A tryptophan on a helix, with glutamines and aspartates nearby, marks the binding site on this bacterial CRM domain-containing protein. The binder is a nanobody of 124 residues. Every structure and effect described here comes from a computed prediction of the interface, not from measurement.

Target sequence: MLTGKQKRFLRAQANVLRPLMQIGKNELTDNFLKQLLPALEKRELIKISILQNTDLTPKQVAQWLVDQNLDLEVPQTIGHSLLVYRPASKEKYQVISKKVQAI

Starting nanobody: QVQLVESGGGLVQAGGSLTLSCVASGRTRIIATTGWFRQAPGKEREFVAAITRITNSTNYADSVKGRFTISRDDAKNTVYLQMNSLKPEETAVYYCAATRSLSLSRDPEGYKYWGQGTQVTVSS

Here is the predicted structure of the unmutated complex.
């Protein structure tokens, strides 16, 4: 579970992130997870934008992600975007997560 | 794993009402959508209604709109189907189904978890 200090660190890291993935109508599925998890393994922290073609809010998307029980964290929801964090399992990709653990 | 158990089926007169329940157990937090399907003898399984947990969105087959209501009680991990003004042609086995996808799919193949079914018989 992330502390408030760790969440602030992750939000600061996100200032230079562009959305890597987009969520539109009917896209919260197993297929979305199959795309999301490999991206998180390599990057650990990604920004997702929510397209205008859906009524889903970032909070609703965050709730669905957390409910999947896949060690996903959502340190920020703002506007039509959210940050998603998952520490990498492979040590070679553990960059942001090692900094988070040091806090 | 998720397990689903239906209850509330039985014999009812045409024009009558019946409430079906679907109780989920196991890893229920991953369930995003729960649906009801029915199958009469010699026919394919058909969509009746579905409800999402996070958005509370619903979808109904045209044949049941206005007569059936799907609802949920998260504290009990239970989804209900209130069936009013029942017709003899609605005699079938009713199945509860669930998926982690946040969608209101009418396709049975969109649902991973299934109950054993409960018989509903509507007499003339």
């Amino acid at each position: 579970m992330l502390t408030g200090k760790q969440k602030r660190f992750l939000r600061a890291q996100a200032n230079v992130l562009r959305p890597l993935m987009q969520i539109g109508k009917n896209e919260l599925t197993d297929n979305f997870l199959k795309q999301l998890l490999p991206a998180l393994e390599k990057r650990e922290l990604i920004k997702i934008s929510i397209l205008q073609n859906t009524d889903l809010t970032p909070k609703q998307v965050a709730q669905w992600l957390v409910d999947q029980n896949l060690d996903l964290e959502v340190p920020q929801t703002i506007g039509h975007s959210l940050l998603v964090y998952r520490p990498a399992s492979k040590e070679k990709y553990q960059v942001i997560s090692k900094k988070v653990q040091a806090i | 794993q998720v397990q689903l158990v239906e209850s509330g089926g039985g014999l009812v007169q045409a024009g009558g009402s019946l409430t079906l329940s679907c109780v989920a157990s196991g890893r229920t937090r991953i369930i995003a959508t729960t649906g009801w399907f029915r199958q009469a003898p010699g026919k394919e399984r058909e969509f009746v209604a579905a409800i999402t947990r996070i958005t509370n969105s619903t979808n109904y087959a045209d044949s049941v709109k206005g007569r059936f209501t799907i609802s949920r009680d998260d504290a009990k991990n239970t989804v209900y189907l209130q069936m009013n003004s029942l017709k003899p042609e609605e005699t079938a086995v009713y199945y509860c189904a669930a998926t982690r996808s946040l969608s209101l799919s009418r396709d049975p193949e969109g649902y991973k978890y299934w109950g054993q079914g409960t018989q509903v018989t509507v007499s003339s």

Residues are numbered sequentially along each chain, not by an antibody scheme. At the start, the nanobody's CDR1 (R29, I30) and CDR2 (R53, I54) meet the target helix carrying Q60, Q63, W64, D67 and Q68. CDR3 (R100, S101, L102) reaches from that helix to target L28, T29 and D30. Each trial mutates the best nanobody so far, called the parent, and is compared with it.

## Trial 1: I30M

In CDR1, I30 rests against target Q68. With methionine in its place, the modelled interface deteriorates sharply, and no reliable pose emerges. The compact, branched isoleucine may fit where a longer, more flexible chain does not.

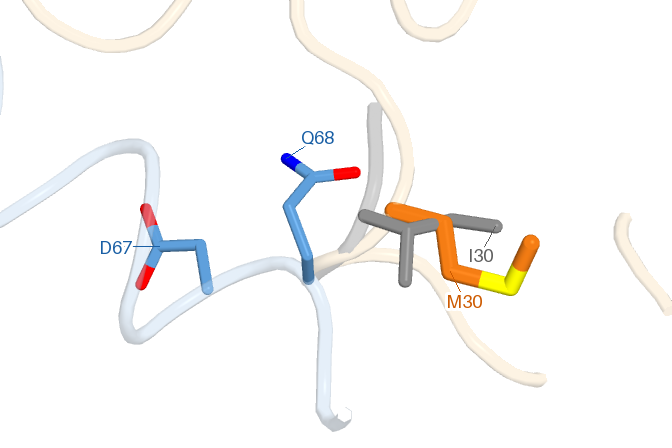
I30M overlaid on the parent's pose, with the old side chain gray, the new one orange, and target D67 and Q68 blue. In every panel, a dashed line is a polar contact in that particular model; the discussion ignores those that don't recur across predictions.

## Trial 2: R29K and I54L

R29 forms a salt bridge with target D67, while I54 lies against target Q60, Q63 and W64. Two conservative mutations leave the modelled interface essentially unchanged, and the parent stays. K29 only grazes D67, and L54 keeps Q63 and W64, suggesting that the salt bridge from position 29 is dispensable.

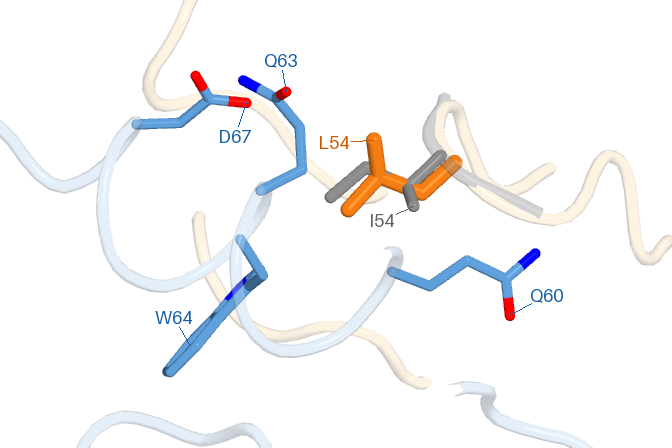
I54L beside target Q60, Q63, W64 and D67.

## Trial 3: R29K and I30M

These mutations alter the CDR1 neighbours that touch target D67 and Q68, respectively. A large deterioration of the modelled interface follows, leaving the nanobody's placement uncertain. Methionine is the likelier cause, since it has the same effect alone.

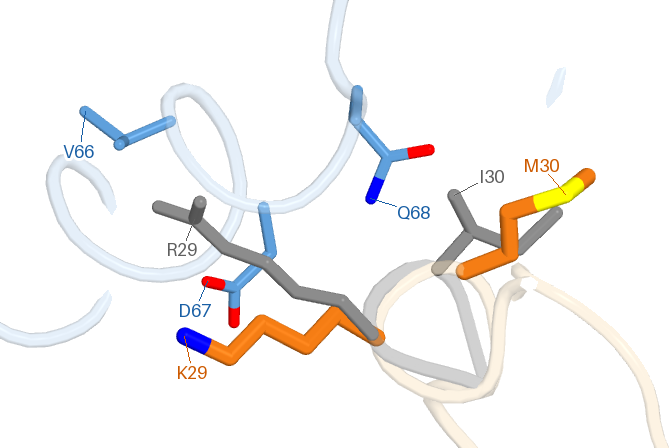
R29K and I30M overlaid on the parent's pose, near target V66, D67 and Q68.

## Trial 4: R27L and L102F

R27 in CDR1 just brushes target N69. L102 packs against target L28, and their backbones share a hydrogen bond. The modelled interface deteriorates severely, with no dependable pose to inspect. Phenylalanine may be too bulky for the backbone pairing, but neither mutation is tested alone.

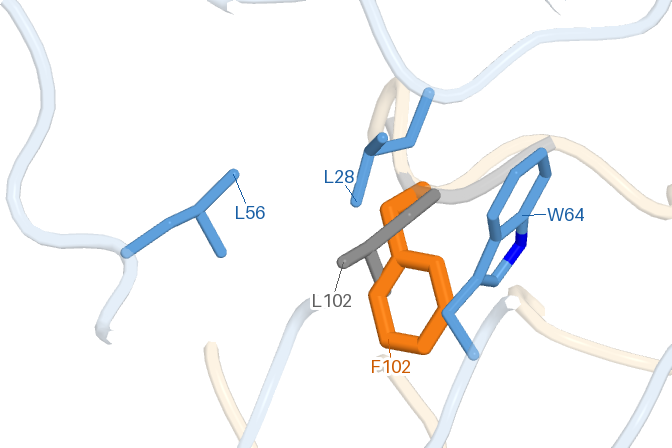
L102F overlaid on the parent's pose, with target L28, L56 and W64.

## Trial 5: R100P and L102F

The mutation of L102, beside target L28, now accompanies one at R100, which lies against target D30 and hydrogen-bonds to Q68 and, through the backbone, to W64. Again the modelled interface deteriorates greatly, and the pose is unresolved. Proline restricts the loop and lacks a backbone NH, though either mutation could be responsible.

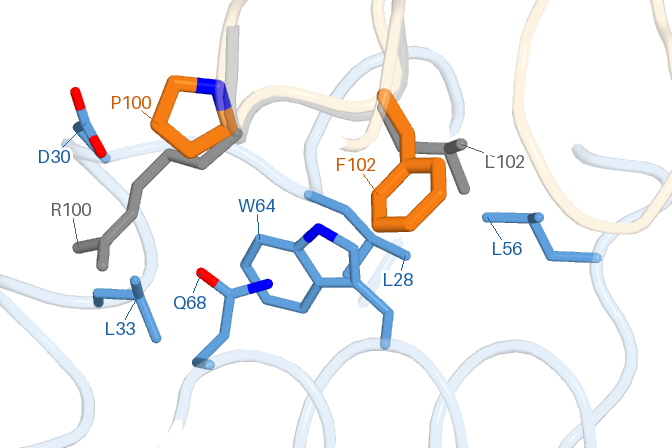
R100P and L102F overlaid on the parent's pose, among target L28, D30, L33, L56, W64 and Q68.

## Trial 6: I54L and R100T

I54 sits on the target helix, and R100 spans target D30, W64 and Q68. Mutating both makes the modelled interface deteriorate steeply, with no trustworthy placement. Because I54L is tolerated in trial 2, suspicion falls on threonine, which has neither arginine's reach nor its charge.

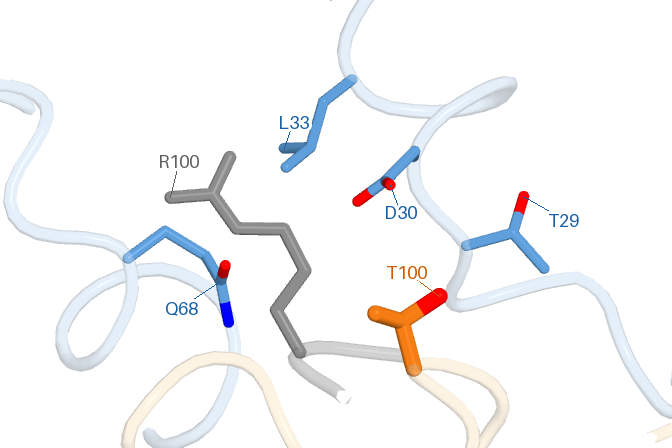
R100T with target T29, D30, L33 and Q68.

## Trial 7: R29K and R100Q

Two arginines change: R29, paired with target D67, and R100, beside target D30. The modelled interface deteriorates markedly. K29 hardly reaches D67, yet Q100 keeps the packing on D30 and the hydrogen bonds to target W64 and Q68. The contacts do not explain so large an effect, though losing a positive charge near D30 might.

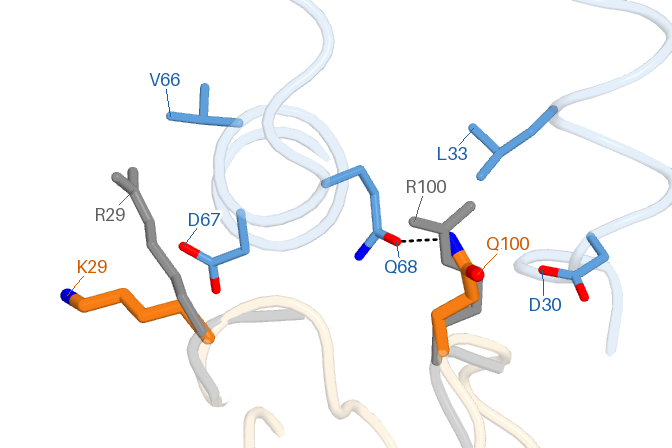
R100Q and R29K with target D30, L33, V66, D67 and Q68.

## Trial 8: N56G

The nanobody's N56, in CDR2, has no lasting contact with the target. Glycine makes little difference to the modelled interface and is not kept. It too finds no steady partner, which probably explains the result, although the nanobody's L102 gains contact with target L56.

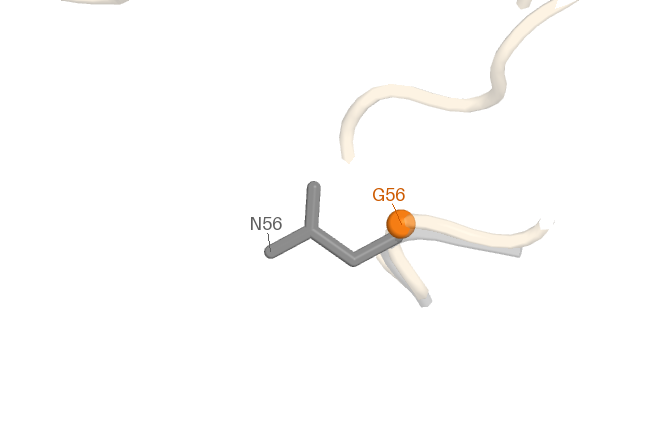
N56G, with no target residue near enough to draw.

## Trial 9: R27V and S101A

R27 skims target N69, and S101 leans on target T29. The modelled interface improves, and this double mutant becomes the parent. V27 and A101 make much the same contacts as before, so the reason is unclear. Smaller, less polar side chains may suit these loops, but the credit cannot be divided.

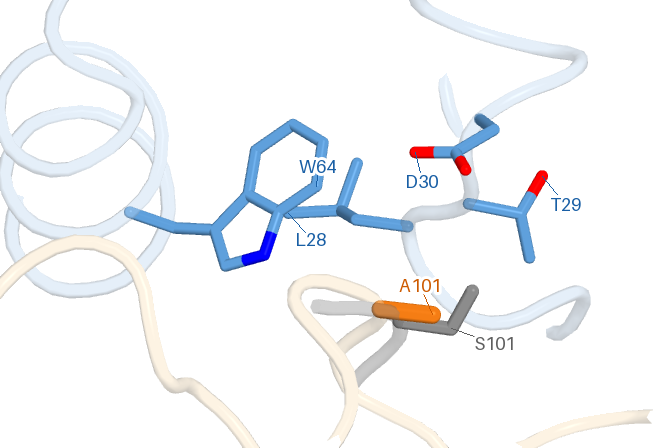
S101A near target L28, T29, D30 and W64.

## Trial 10: R100H

In the new parent, R100 forms a salt bridge with target D30 as well as its bonds to W64 and Q68. With histidine there, the modelled interface deteriorates sharply. H100 keeps the backbone bond to W64 and hydrogen-bonds to D30, but loses the salt bridge and the bond to Q68. A shorter, mostly neutral side chain apparently cannot serve both partners as arginine does.

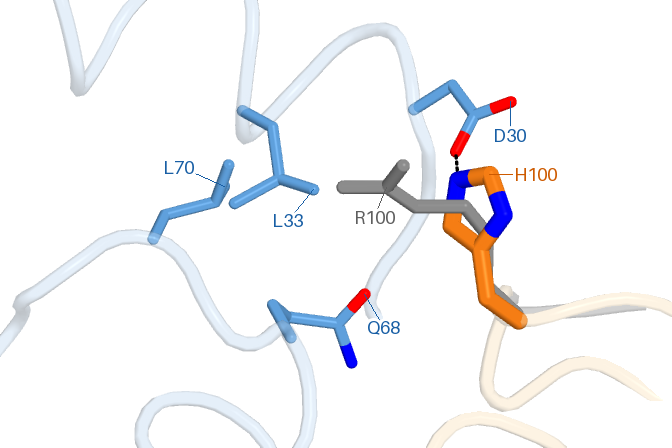
R100H with target D30, L33, Q68 and L70.

## Trial 11: R29K

R29, salt-bridged to target D67, is now mutated alone. The modelled interface improves, and K29 is carried forward with V27 and A101. Lysine gives up the salt bridge and settles against target N69. That packing may suit this particular parent, since the same mutation brings no gain alongside I54L in trial 2.

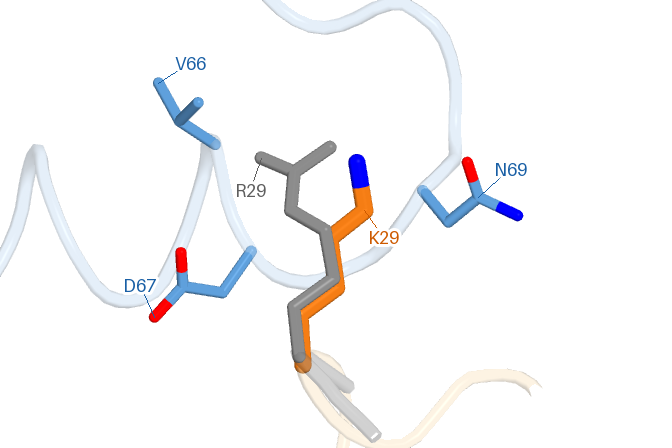
R29K beside target V66, D67 and N69.

## Trial 12: T55I and R100D

T55 in CDR2 lightly touches target L56 and Q60. R100 now packs against target D30, L33 and Q68 while keeping its polar bonds. The modelled interface deteriorates heavily, and no convincing pose remains. Aspartate would put a negative charge beside D30, so repulsion is plausible, though T55I may contribute.

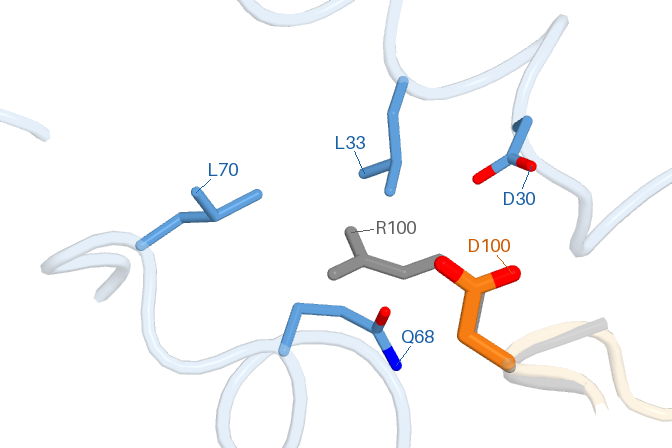
R100D overlaid on the parent's pose, with target D30, L33, Q68 and L70.

## Trial 13: I54V and K112R

I54 covers target Q60, Q63 and W64, while K112 in CDR3 forms a salt bridge with target D30. The result is a severe deterioration of the modelled interface, without a well-defined pose. Valine may cover too little of the helix, or a second arginine may fit poorly near D30; this trial cannot separate the two.

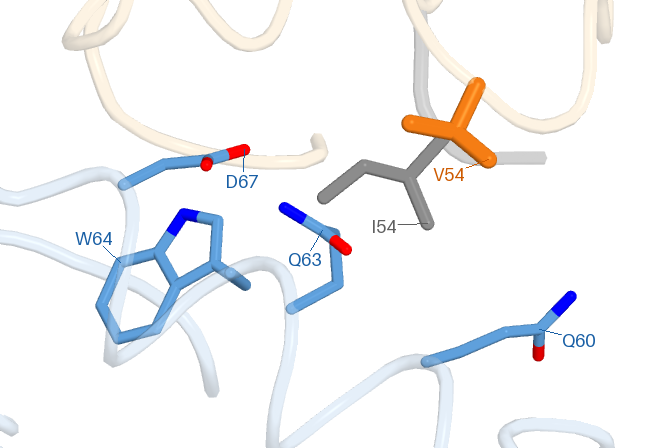
I54V overlaid on the parent's pose, beside target Q60, Q63, W64 and D67.

## Trial 14: I54Y and S103R

I54, on the same patch of helix, is mutated together with S103, a CDR3 residue with no steady target contact. The modelled interface improves, and both mutations join the parent. Y54 packs against target Q63 and W64, hydrogen-bonds to D67 and makes a backbone hydrogen bond to Q60. R103 reaches target N26, and the nanobody's I30 gains a backbone hydrogen bond to target Q68. Tyrosine's ring and hydroxyl seem suited to this partly aromatic, partly polar surface, but R103 may share the credit.

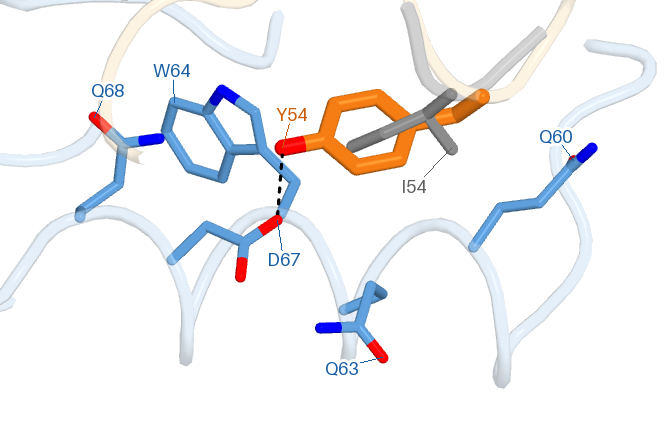
I54Y with target Q60, Q63, W64, D67 and Q68.

## Trial 15: Y54W

Y54 bonds to target Q60 and D67 and rests on Q63 and W64. When tryptophan replaces it, the modelled interface deteriorates greatly. The packing survives, but both hydrogen bonds vanish, as does the one from the nanobody's I30 to target Q68. An aromatic ring alone seems insufficient: tryptophan lacks the hydroxyl, and its bulk may shift the loops.

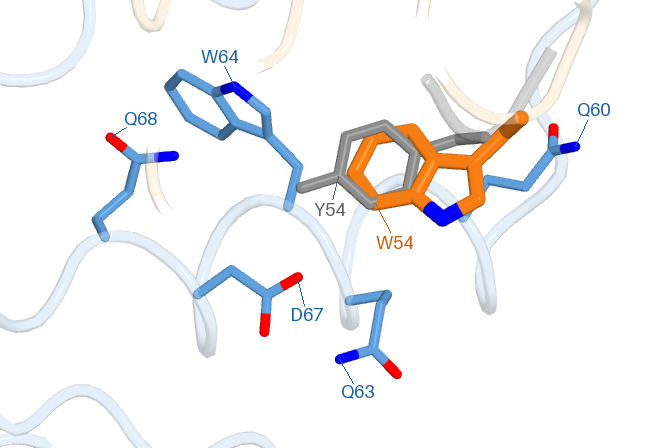
Y54W with target Q60, Q63, W64, D67 and Q68.

## Trial 16: K29R

K29 now lies against target D67 and N69. Restoring arginine leaves the modelled interface about level, so lysine stays. R29 keeps both contacts and hydrogen-bonds to N69. Elsewhere, the nanobody's R103 bonds to the backbone of target N26, while I30 loses its bond to target Q68. Gains and losses may cancel, and the preference at position 29 appears to depend on context.

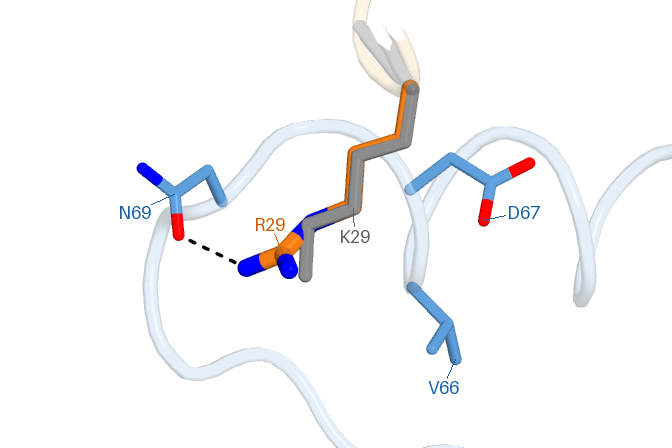
K29R beside target V66, D67 and N69.

## Trial 17: L102T

L102 pairs its backbone with target L28 and packs against L28 and L56. With threonine, the modelled interface holds roughly steady, and the parent is retained. T102 keeps the pairing, packs against target L28 and W64, and adds hydrogen bonds to target E27 and the L28 backbone. The nanobody's Y54 gains packing on target Q60, but I30 loses its bond to target Q68 and R103 leaves target N26. The new contacts probably offset the lost ones.

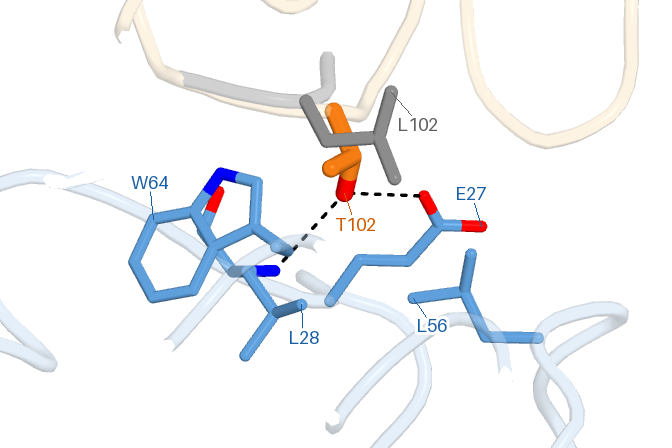
L102T among target E27, L28, L56 and W64.

## What the target wants

The best design comes from trial 14 and carries R27V, R29K, I54Y, S101A and S103R. Its modelled interface is greatly improved over the start, and its pose is predicted with confidence.

Final nanobody: QVQLVESGGGLVQAGGSLTLSCVASGVTKIIATTGWFRQAPGKEREFVAAITRYTNSTNYADSVKGRFTISRDDAKNTVYLQMNSLKPEETAVYYCAATRALRLSRDPEGYKYWGQGTQVTVSS

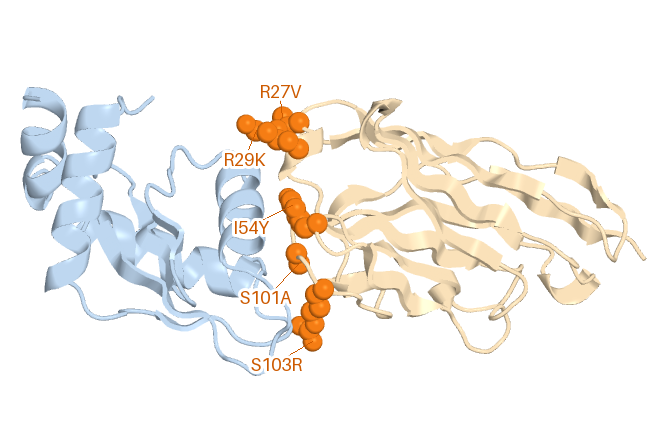
The final complex, with the target pale blue, the nanobody pale orange, and side chains that differ from the start as orange spheres.

In CDR3, the predictions favor arginine at position 100, long and positive enough to join target D30 to the helix bearing W64 and Q68. Every variant lacking it fares far worse, although only histidine is tested alone. Position 102 pairs with the backbone of target L28 and accepts leucine or threonine, whereas both variants containing phenylalanine do poorly.

Along the target helix, the predictions favor isoleucine at nanobody position 30, against Q68, and tyrosine at 54, where it packs on W64 and bonds to D67. They argue against methionine at 30 and tryptophan at 54. The nanobody's R53 keeps its salt bridge to target D67, but its importance is untested.

Around this core, position 29 takes lysine or arginine, with lysine preferred in one parent. V27, A101 and R103, like Y54, arrive in paired mutations, so their separate contributions are uncertain. Overall, the predictions favor a binder that offers positive charge to the target's aspartates, preserves the backbone pairing with L28, and covers W64 with a side chain that can also hydrogen-bond nearby.